Client: My target is a YdcF family protein with this sequence: MKVAVILGYRLNDDGTMAKRLVERLNLTLELIKELNPDRVILSGGVANPLAKVSEAQRMEEYLVAKGVNPASLIKEEQSLTTAQNARFSVPIAKALKADTIVVCSSIEHFTEYPYNIINYFRQEIGPDQITLMTYTKTTSTTRND

My starting design is a 63-residue minibinder: QKHLVIPEMKTFRIGGSKIDLLKLGDDLYIYFNGKKVAILDVKSKSFKKRYKKTLKKLKKESQ

Predicted complex (target, then binder):
Amino acid sequence: MKVAVILGYRLNDDGTMAKRLVERLNLTLELIKELNPDRVILSGGVANPLAKVSEAQRMEEYLVAKGVNPASLIKEEQSLTTAQNARFSVPIAKALKADTIVVCSSIEHFTEYPYNIINYFRQEIGPDQITLMTYTKTTSTTRND
Amino acid sequence: QKHLVIPEMKTFRIGGSKIDLLKLGDDLYIYFNGKKVAILDVKSKSFKKRYKKTLKKLKKESQ
Repeated sequence: MKVAVILGYRLNDDGTMAKRLVERLNLTLELIKELNPDRVILSGGVANPLAKVSEAQRMEEYLVAKGVNPASLIKEEQSLTTAQNARFSVPIAKALKADTIVVCSSIEHFTEYPYNIINYFRQEIGPDQITLMTYTKTTSTTRND
Repeated sequence: QKHLVIPEMKTFRIGGSKIDLLKLGDDLYIYFNGKKVAILDVKSKSFKKRYKKTLKKLKKESQ
């Protein structure tokens, strides 16, 4: 059982997706084509109250419009922070009896300290025998910028 | 697969300072007290030399 967790991003005040979130969803389409995960958790709640819609809802709409099977998608809509993305998504993956969790986000999100996504997910996995993998795209490798 | 990786992490201390290492594929990210201070290519011929030089610099800065 391979489960992907796609991290959301704060919506614009009008409820539309920011460019960064659209780019992340295009990366998600690559992930689905390449890995064919059994289920895909869309993780993100209503972090912007002006948007009045969850990040997960907008993410689902986008992926379905791009031809993703809606039966493969699960919305996690309680998260307001990256730590909560792990806290609320990992239990869903465990209930599905996942042996592998693939976390998808931008490289900047994975490497921005103290927002260490990998530590958050490892903490929620705990002693369980679940392989944690990351899915991210570097458009260029920068050595000393 | 370039996009799909098993992340590798290591944390240790040099003096009173915290060092975090994050390896994502061929890139090693080095943090000093939570601040990203280097990105090294682990497949570079000069990797070991640059890694040792970086740690020596951070050890000096922690004292």

How does it sit on the target?

Consultant: The structures and binding outcomes here are all computational estimates, and none has been measured. The binder's N-terminal stretch runs along a target strand, with backbone hydrogen bonds from His3 and Val5 to target Thr136 and Thr134. Binder Leu4 rests on a hydrophobic patch of target Leu35, Val102, Met133 and Tyr135. Binder Pro7, Met9 and Leu22 gather around target Ile118, while binder Tyr29 and Tyr31 meet target Thr111.

Client: Does the binder variant Ile6Gln+Gly34Glu represent an improvement in binding?

Consultant: Yes, a predicted improvement. Binder Gln6 lies against target Met133, as isoleucine does. Binder Glu34 supplies a side chain that rests on target Tyr113, which glycine only grazes, and binder His3 adds a hydrogen bond to the target's Thr136 backbone. Either substitution could be responsible, and both carry forward.

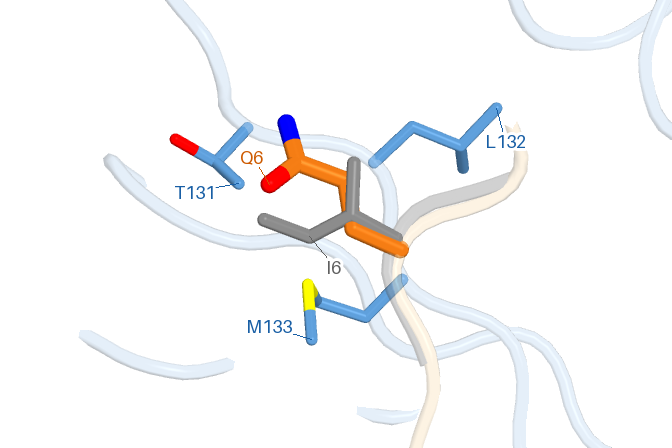
Ile6Gln beside target Leu132 and Met133, with the old side chain gray, the new one orange and target residues blue. In every panel, a dashed line is a polar contact in that particular model; the text counts only contacts that most of the models share.

Client: Is it correct to say that Asp27Asn+Arg50Val outperforms the best design so far?

Consultant: Incorrect; predicted performance is on par. Binder Asn27 turns a glancing contact into a hydrogen bond with the target's Thr139 backbone, and binder Lys36 gains one to target Thr111. However, Val50 gives up arginine's contact with target Asn144. These changes may offset each other, and neither substitution is kept.

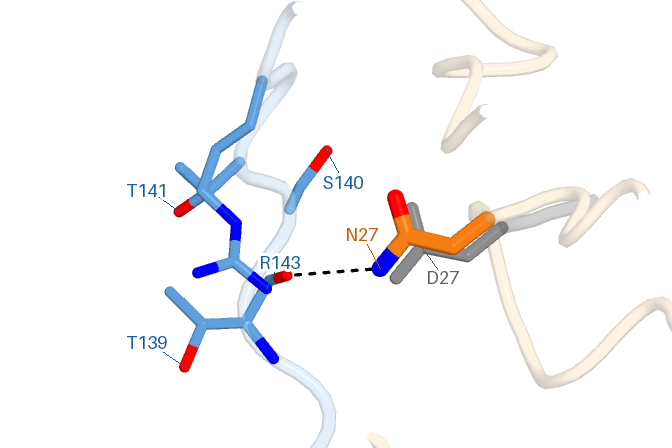
Asp27Asn near target Thr139, Ser140 and Arg143.

Client: Pick the word for Asp26Thr+Tyr31Arg: stronger or weaker binding?

Consultant: Much weaker, by prediction, so it is dropped. The variant has no reliable placement on the target, leaving its contacts unknown. Binder Asp26 only brushes target Ser140, whereas Tyr31 bonds to the target's Thr111 backbone and lies against Thr111 and Tyr113. Trading that ring for a flexible, charged chain is the likelier cause, though it isn't isolated.

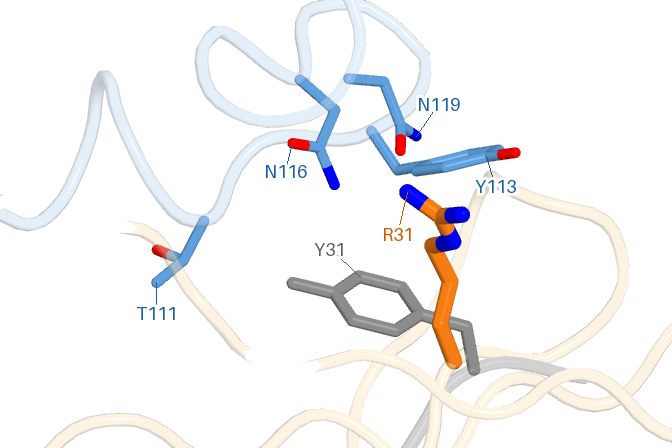
Tyr31Arg, laid onto the earlier design's pose, near target Thr111 and Tyr113.

Client: Is Asp27Ser+Ile39Leu an improvement?

Consultant: No; modelled binding is neither better nor worse. Both positions lose faint contacts with the target's C-terminal tail. Binder Met9 shifts from target Asn119 to Tyr115, which binder Asp20 also reaches, and binder Leu22 gains target Thr111. The best design so far stays as it is.

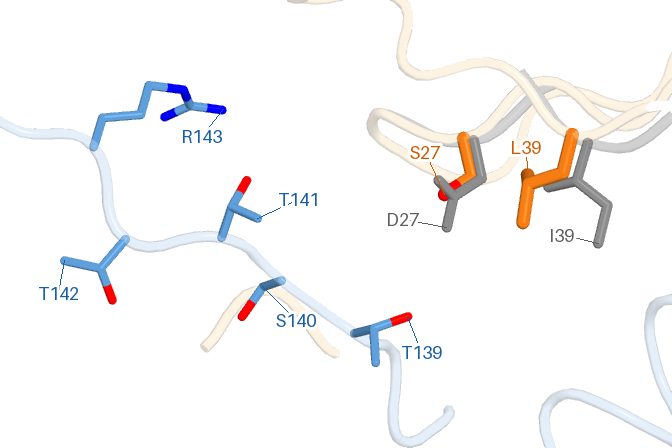
Asp27Ser+Ile39Leu beside target Thr139 through Arg143.

Client: Would it be correct to put Asp20Thr+Leu24Met ahead of the best design so far?

Consultant: No, the predictions put them level. Binder Met24 settles against target Ile107, Phe110 and Thr134, which leucine only skims, while Thr20 loses aspartate's slight touch on target Tyr113. Flexible methionine appears to fit this largely hydrophobic surface, but the pair brings no net gain and is left behind.

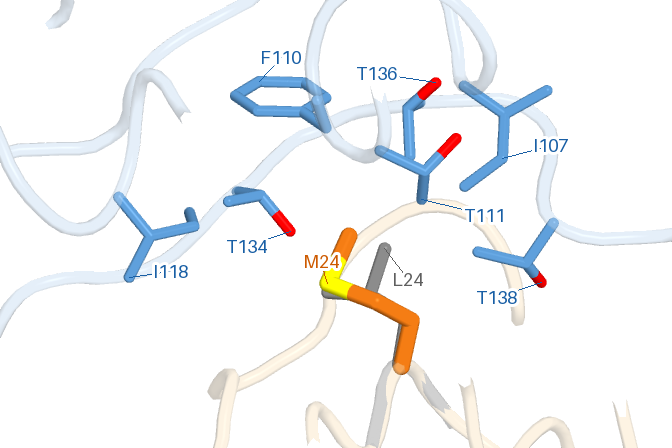
Leu24Met among target Ile107, Phe110 and Thr134.

Client: Stronger or weaker for Leu4Val+Met9Phe?

Consultant: Weaker, as computed, and not retained. The shorter binder Val4 no longer reaches target Val102, and Phe9 keeps target Asn119 but loses Ile118. Binder His3 also loses a hydrogen bond to the target's Thr136 backbone. Thinner hydrophobic packing at both sites is a plausible reason.

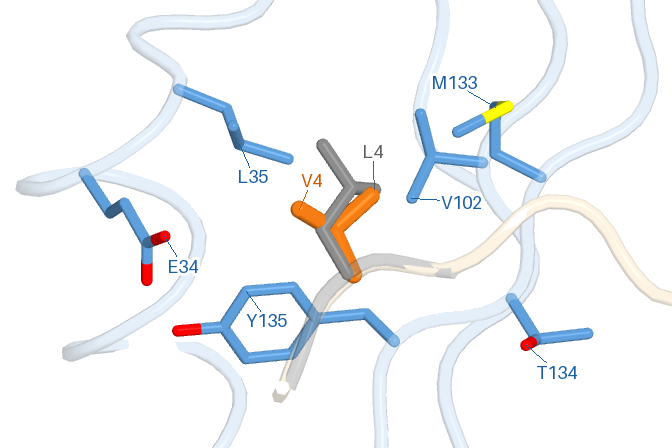
Leu4Val facing target Leu35, Val102, Met133 and Tyr135.

Client: Does Leu4Trp+Pro7Tyr improve binding?

Consultant: No, it is a large predicted regression, so both are discarded. Binder Trp4 loses target Val102, and Tyr7 keeps target Ile118 but exchanges Met133 and Thr134 for Leu132. Binder His3, Gln6 and Leu22 also shed contacts, although Met9 and Asp20 gain target Tyr115. The two bulky rings may disturb the fit along the target strand.

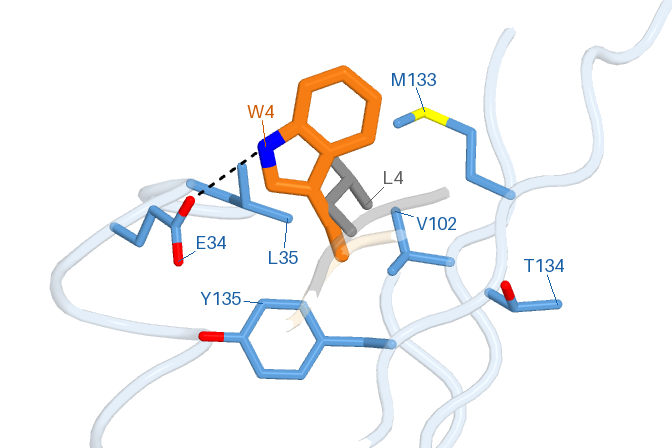
Leu4Trp facing target Leu35, Val102, Met133 and Tyr135.

Client: Is it correct that Leu4Glu+Asp27Leu outperforms the best design so far?

Consultant: Incorrect; it is expected to perform on par, and isn't adopted. Binder Glu4 loses target Val102 but keeps the rest of that patch and forms a salt bridge with target Lys2, which may compensate. Binder Leu27, like aspartate, only grazes the target's tail.

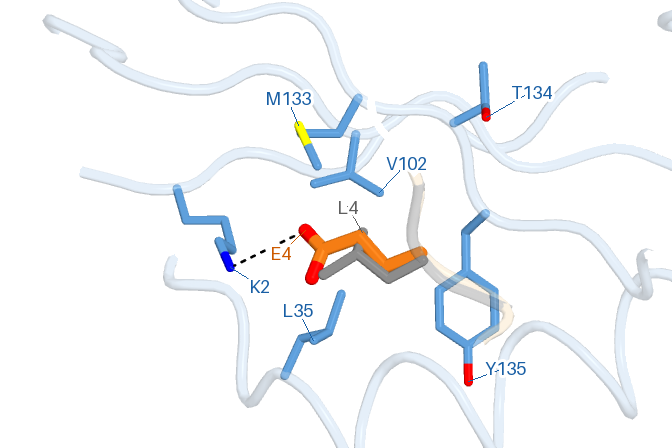
Leu4Glu with target Lys2, Leu35, Val102 and Tyr135.

Client: Which word fits Glu34Gly+Ile39Phe, stronger or weaker?

Consultant: Stronger, in the prediction. Binder Ile39 hardly reaches target Thr142, whereas the broader Phe39 rests on target Thr139, and binder Asp27 now lies against target Thr138 and Thr139. Binder Asp20 gains target Tyr115 too. A closer hold on the tail may outweigh Gly34's looser contact with target Tyr113 and a lost hydrogen bond from binder His3. Both substitutions carry forward alongside Gln6.

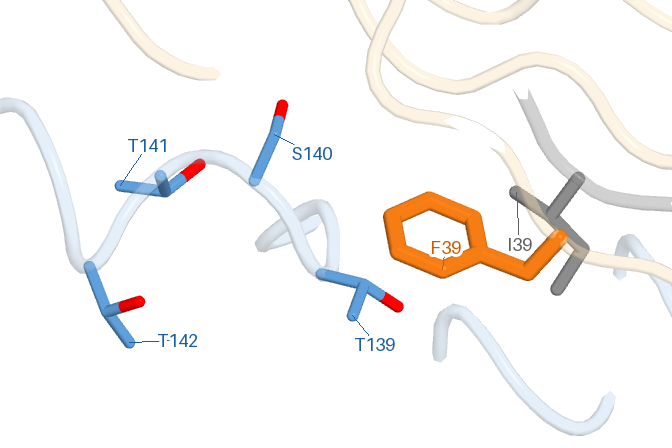
Ile39Phe beside target Thr139 through Thr142.

Client: Does Lys2Leu+Thr11Val represent an improvement?

Consultant: No, a steep computed regression, and neither is kept. Binder Lys2 sits loosely by target Glu34, while Leu2 lies on target Glu30, Tyr135 and Lys137. Binder Gln1 loses its hydrogen bond to target Glu34, and binder His3 loses packing with target Leu27 and Thr136. Binder position 11 still only skims target Tyr115, so I suspect the rearranged N-terminus, where lysine may better suit the acidic neighbors.

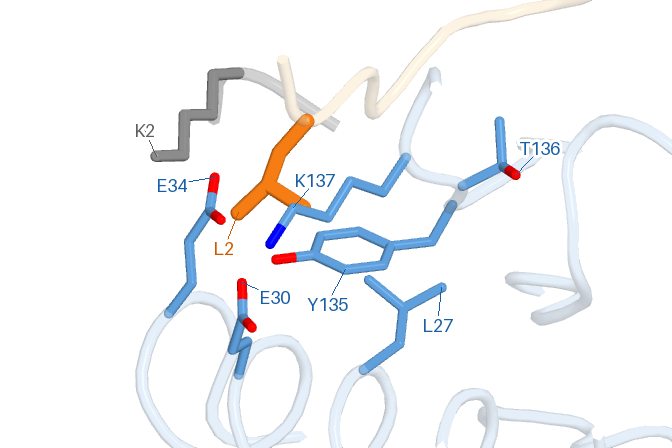
Lys2Leu near target Glu30, Glu34, Tyr135 and Lys137.

Client: Is it fair to say Leu22Ala+Asp26Pro outperforms the best design so far?

Consultant: No; it is predicted to underperform by a wide margin, and is set aside. Without a dependable bound structure, I can only infer why. Alanine removes much of the binder side chain that meets target Ile118, and proline could distort the binder loop near target Ser140.

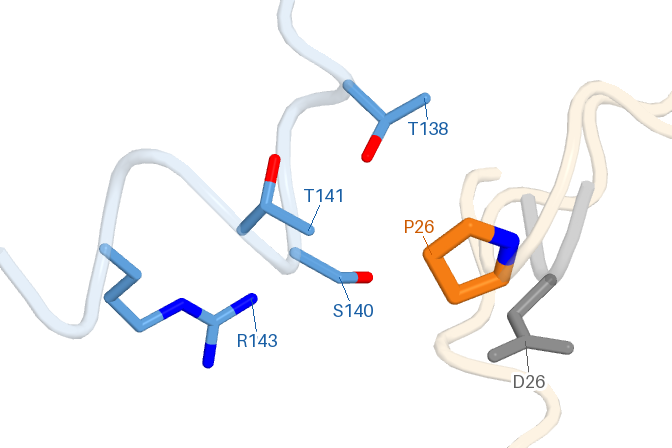
Asp26Pro near target Thr138, Ser140 and Thr141.

Client: And Lys2Phe+Phe39Tyr: stronger or weaker?

Consultant: Far weaker, as modelled, so neither stays. Again there is no trustworthy placement to read new contacts from. Binder position 2 loses its positive charge near target Glu34, and binder position 39 adds a hydroxyl to the ring that meets target Thr139. Either could be the problem.

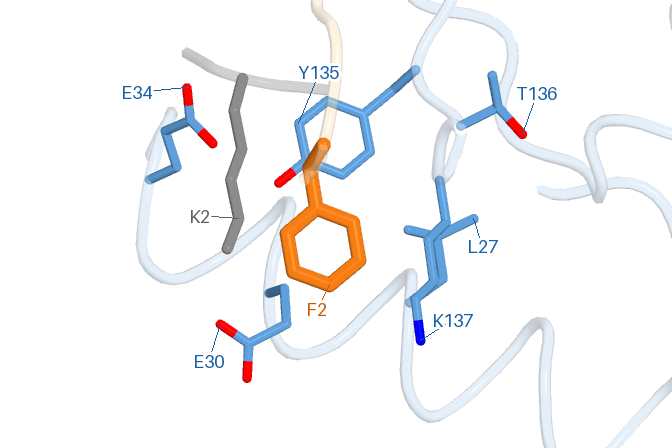
Lys2Phe near target Glu30, Glu34 and Tyr135.

Client: Is Gln6His+Gly34Glu an improvement in binding?

Consultant: Yes, a computed improvement, and both carry forward with Phe39. Binder His6 keeps the contact with target Met133, Glu34 again rests on target Tyr113, and binder Pro7 gains target Leu132. Binder Tyr29 loses target Ile107 and Thr139, and binder Asp27 loses target Thr138. A snugger fit at the strand or at Tyr113 may explain the gain.

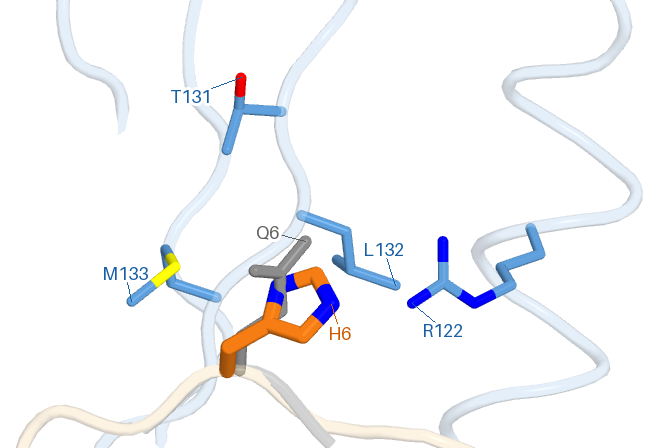
Gln6His beside target Arg122, Leu132 and Met133.

Client: Is it correct to say that Leu22Ile+Tyr29Arg beats the best design so far?

Consultant: Incorrect; its predicted binding falls far short, so it is dropped. Both positions keep target Thr111, with Ile22 adding target Tyr113 and Arg29 adding target Ile107. Yet binder Met9 loses its packing against target Tyr115, binder Asp20 its hydrogen bond to that residue, and binder Pro7 its contact with target Leu132. The local gains may come at the expense of the wider fit.

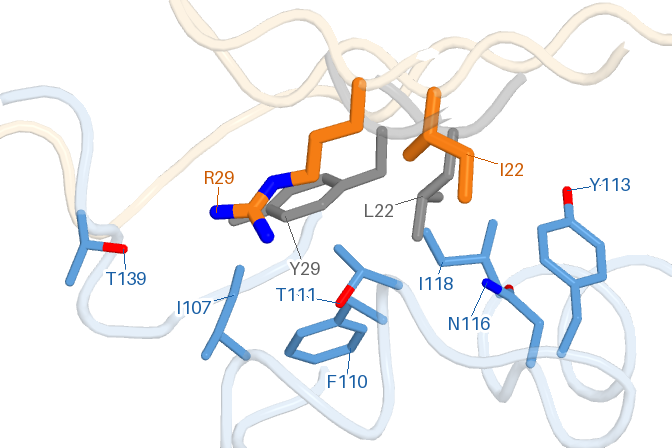
Leu22Ile+Tyr29Arg near target Ile107, Thr111 and Tyr113.

Client: Pick the word for Val5Phe+Met9Gln: stronger or weaker?

Consultant: Neither; predicted binding is about equal. Binder Phe5 preserves the backbone bonds to target Thr134 and adds contact with Thr138. Binder Gln9 replaces packing on target Tyr115 with a hydrogen bond to its backbone. Both seem tolerated, but they aren't carried forward.

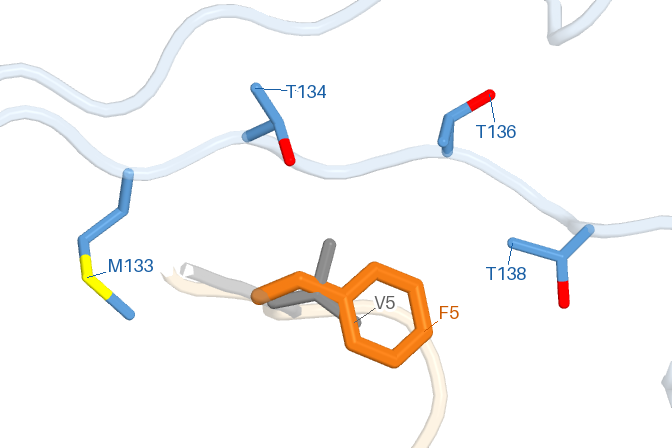
Val5Phe beside target Thr134, Thr136 and Thr138.

Client: Does Pro7Val+Met9Ser improve binding?

Consultant: No, a large regression is predicted, and the pair is discarded. Binder Val7 loses proline's contacts with target Leu132 and Met133, while Ser9 leaves target Tyr115 and bonds to Arg122. The salt bridge from binder Lys36 to target Glu112 also goes, though binder Asp27 and Tyr29 gain contacts. Proline's compact, rigid ring may suit this site particularly well.

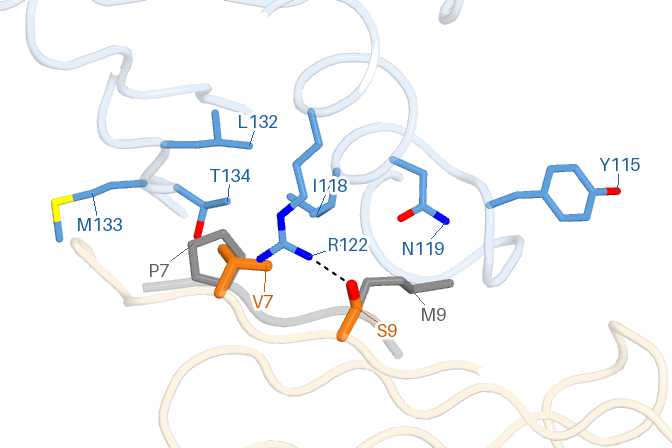
Pro7Val+Met9Ser among target Tyr115, Arg122, Leu132 and Met133.

Client: Is it correct that Val5Tyr+Glu34Gly outperforms the best design so far?

Consultant: Incorrect; computed performance is on par, so neither is kept. Binder Tyr5 retains the backbone bonds to target Thr134 and reaches Thr138, while Gly34 loosens the contact with target Tyr113. Elsewhere, binder Tyr29 regains target Ile107, but binder Pro7 loses target Leu132 and Met133. Evidently, losing those two contacts is not always costly.

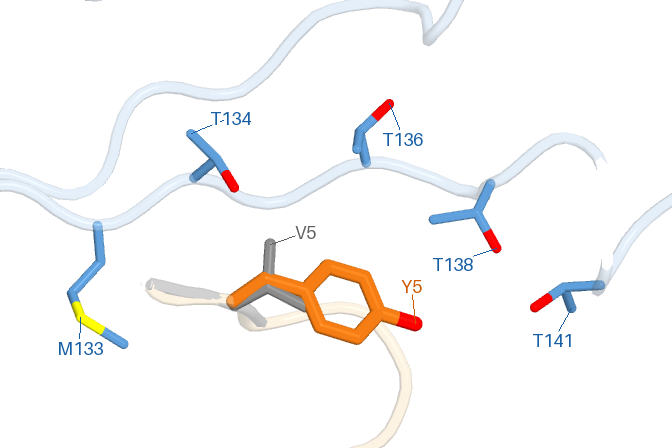
Val5Tyr beside target Thr134, Thr136 and Thr138.

Client: Which design comes out best overall?

Consultant: The one carrying Ile6His+Gly34Glu+Ile39Phe. It is predicted to bind far better than the start, with a confidently modelled interface. Its sequence is: QKHLVHPEMKTFRIGGSKIDLLKLGDDLYIYFNEKKVAFLDVKSKSFKKRYKKTLKKLKKESQ

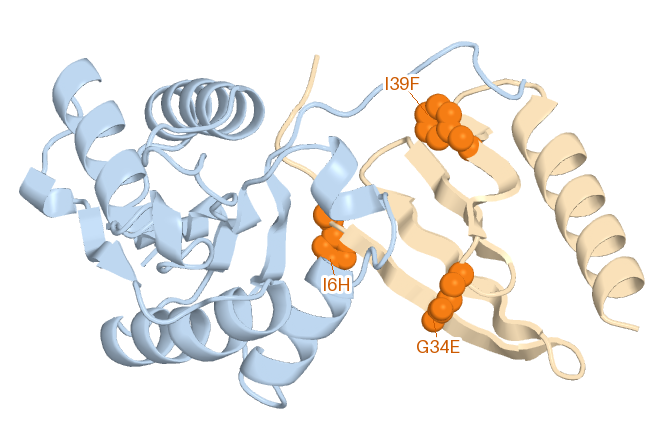
The whole final complex, with the target pale blue, the binder pale orange and side chains that differ from the start as orange spheres.

Client: What does this target want from a binder?

Consultant: The predictions favor an extended segment whose backbone pairs with target Thr134 and Thr136 through binder positions 5 and 3. Position 5 accepts valine or an aromatic ring, probably because its bonds come from the backbone. They favor leucine at binder position 4 on the hydrophobic patch, with glutamate tolerated near target Lys2, histidine at 6 against target Met133, and proline at 7 by target Ile118.

Farther along, they favor binder Leu22, Tyr29 and Tyr31 around target Thr111, methionine or glutamine at binder position 9 by target Tyr115, and binder Phe39 on target Thr139. Binder Asp20, Asp27 and Lys36 add polar links. Binder Glu34 fits against target Tyr113, though glycine also serves.

Since the substitutions come in pairs, individual blame remains an inference. Still, the predictions argue against hydrophobic replacements for binder Lys2, valine or tryptophan at 4, replacing Pro7 or Leu22, and arginine in place of Tyr29 or Tyr31.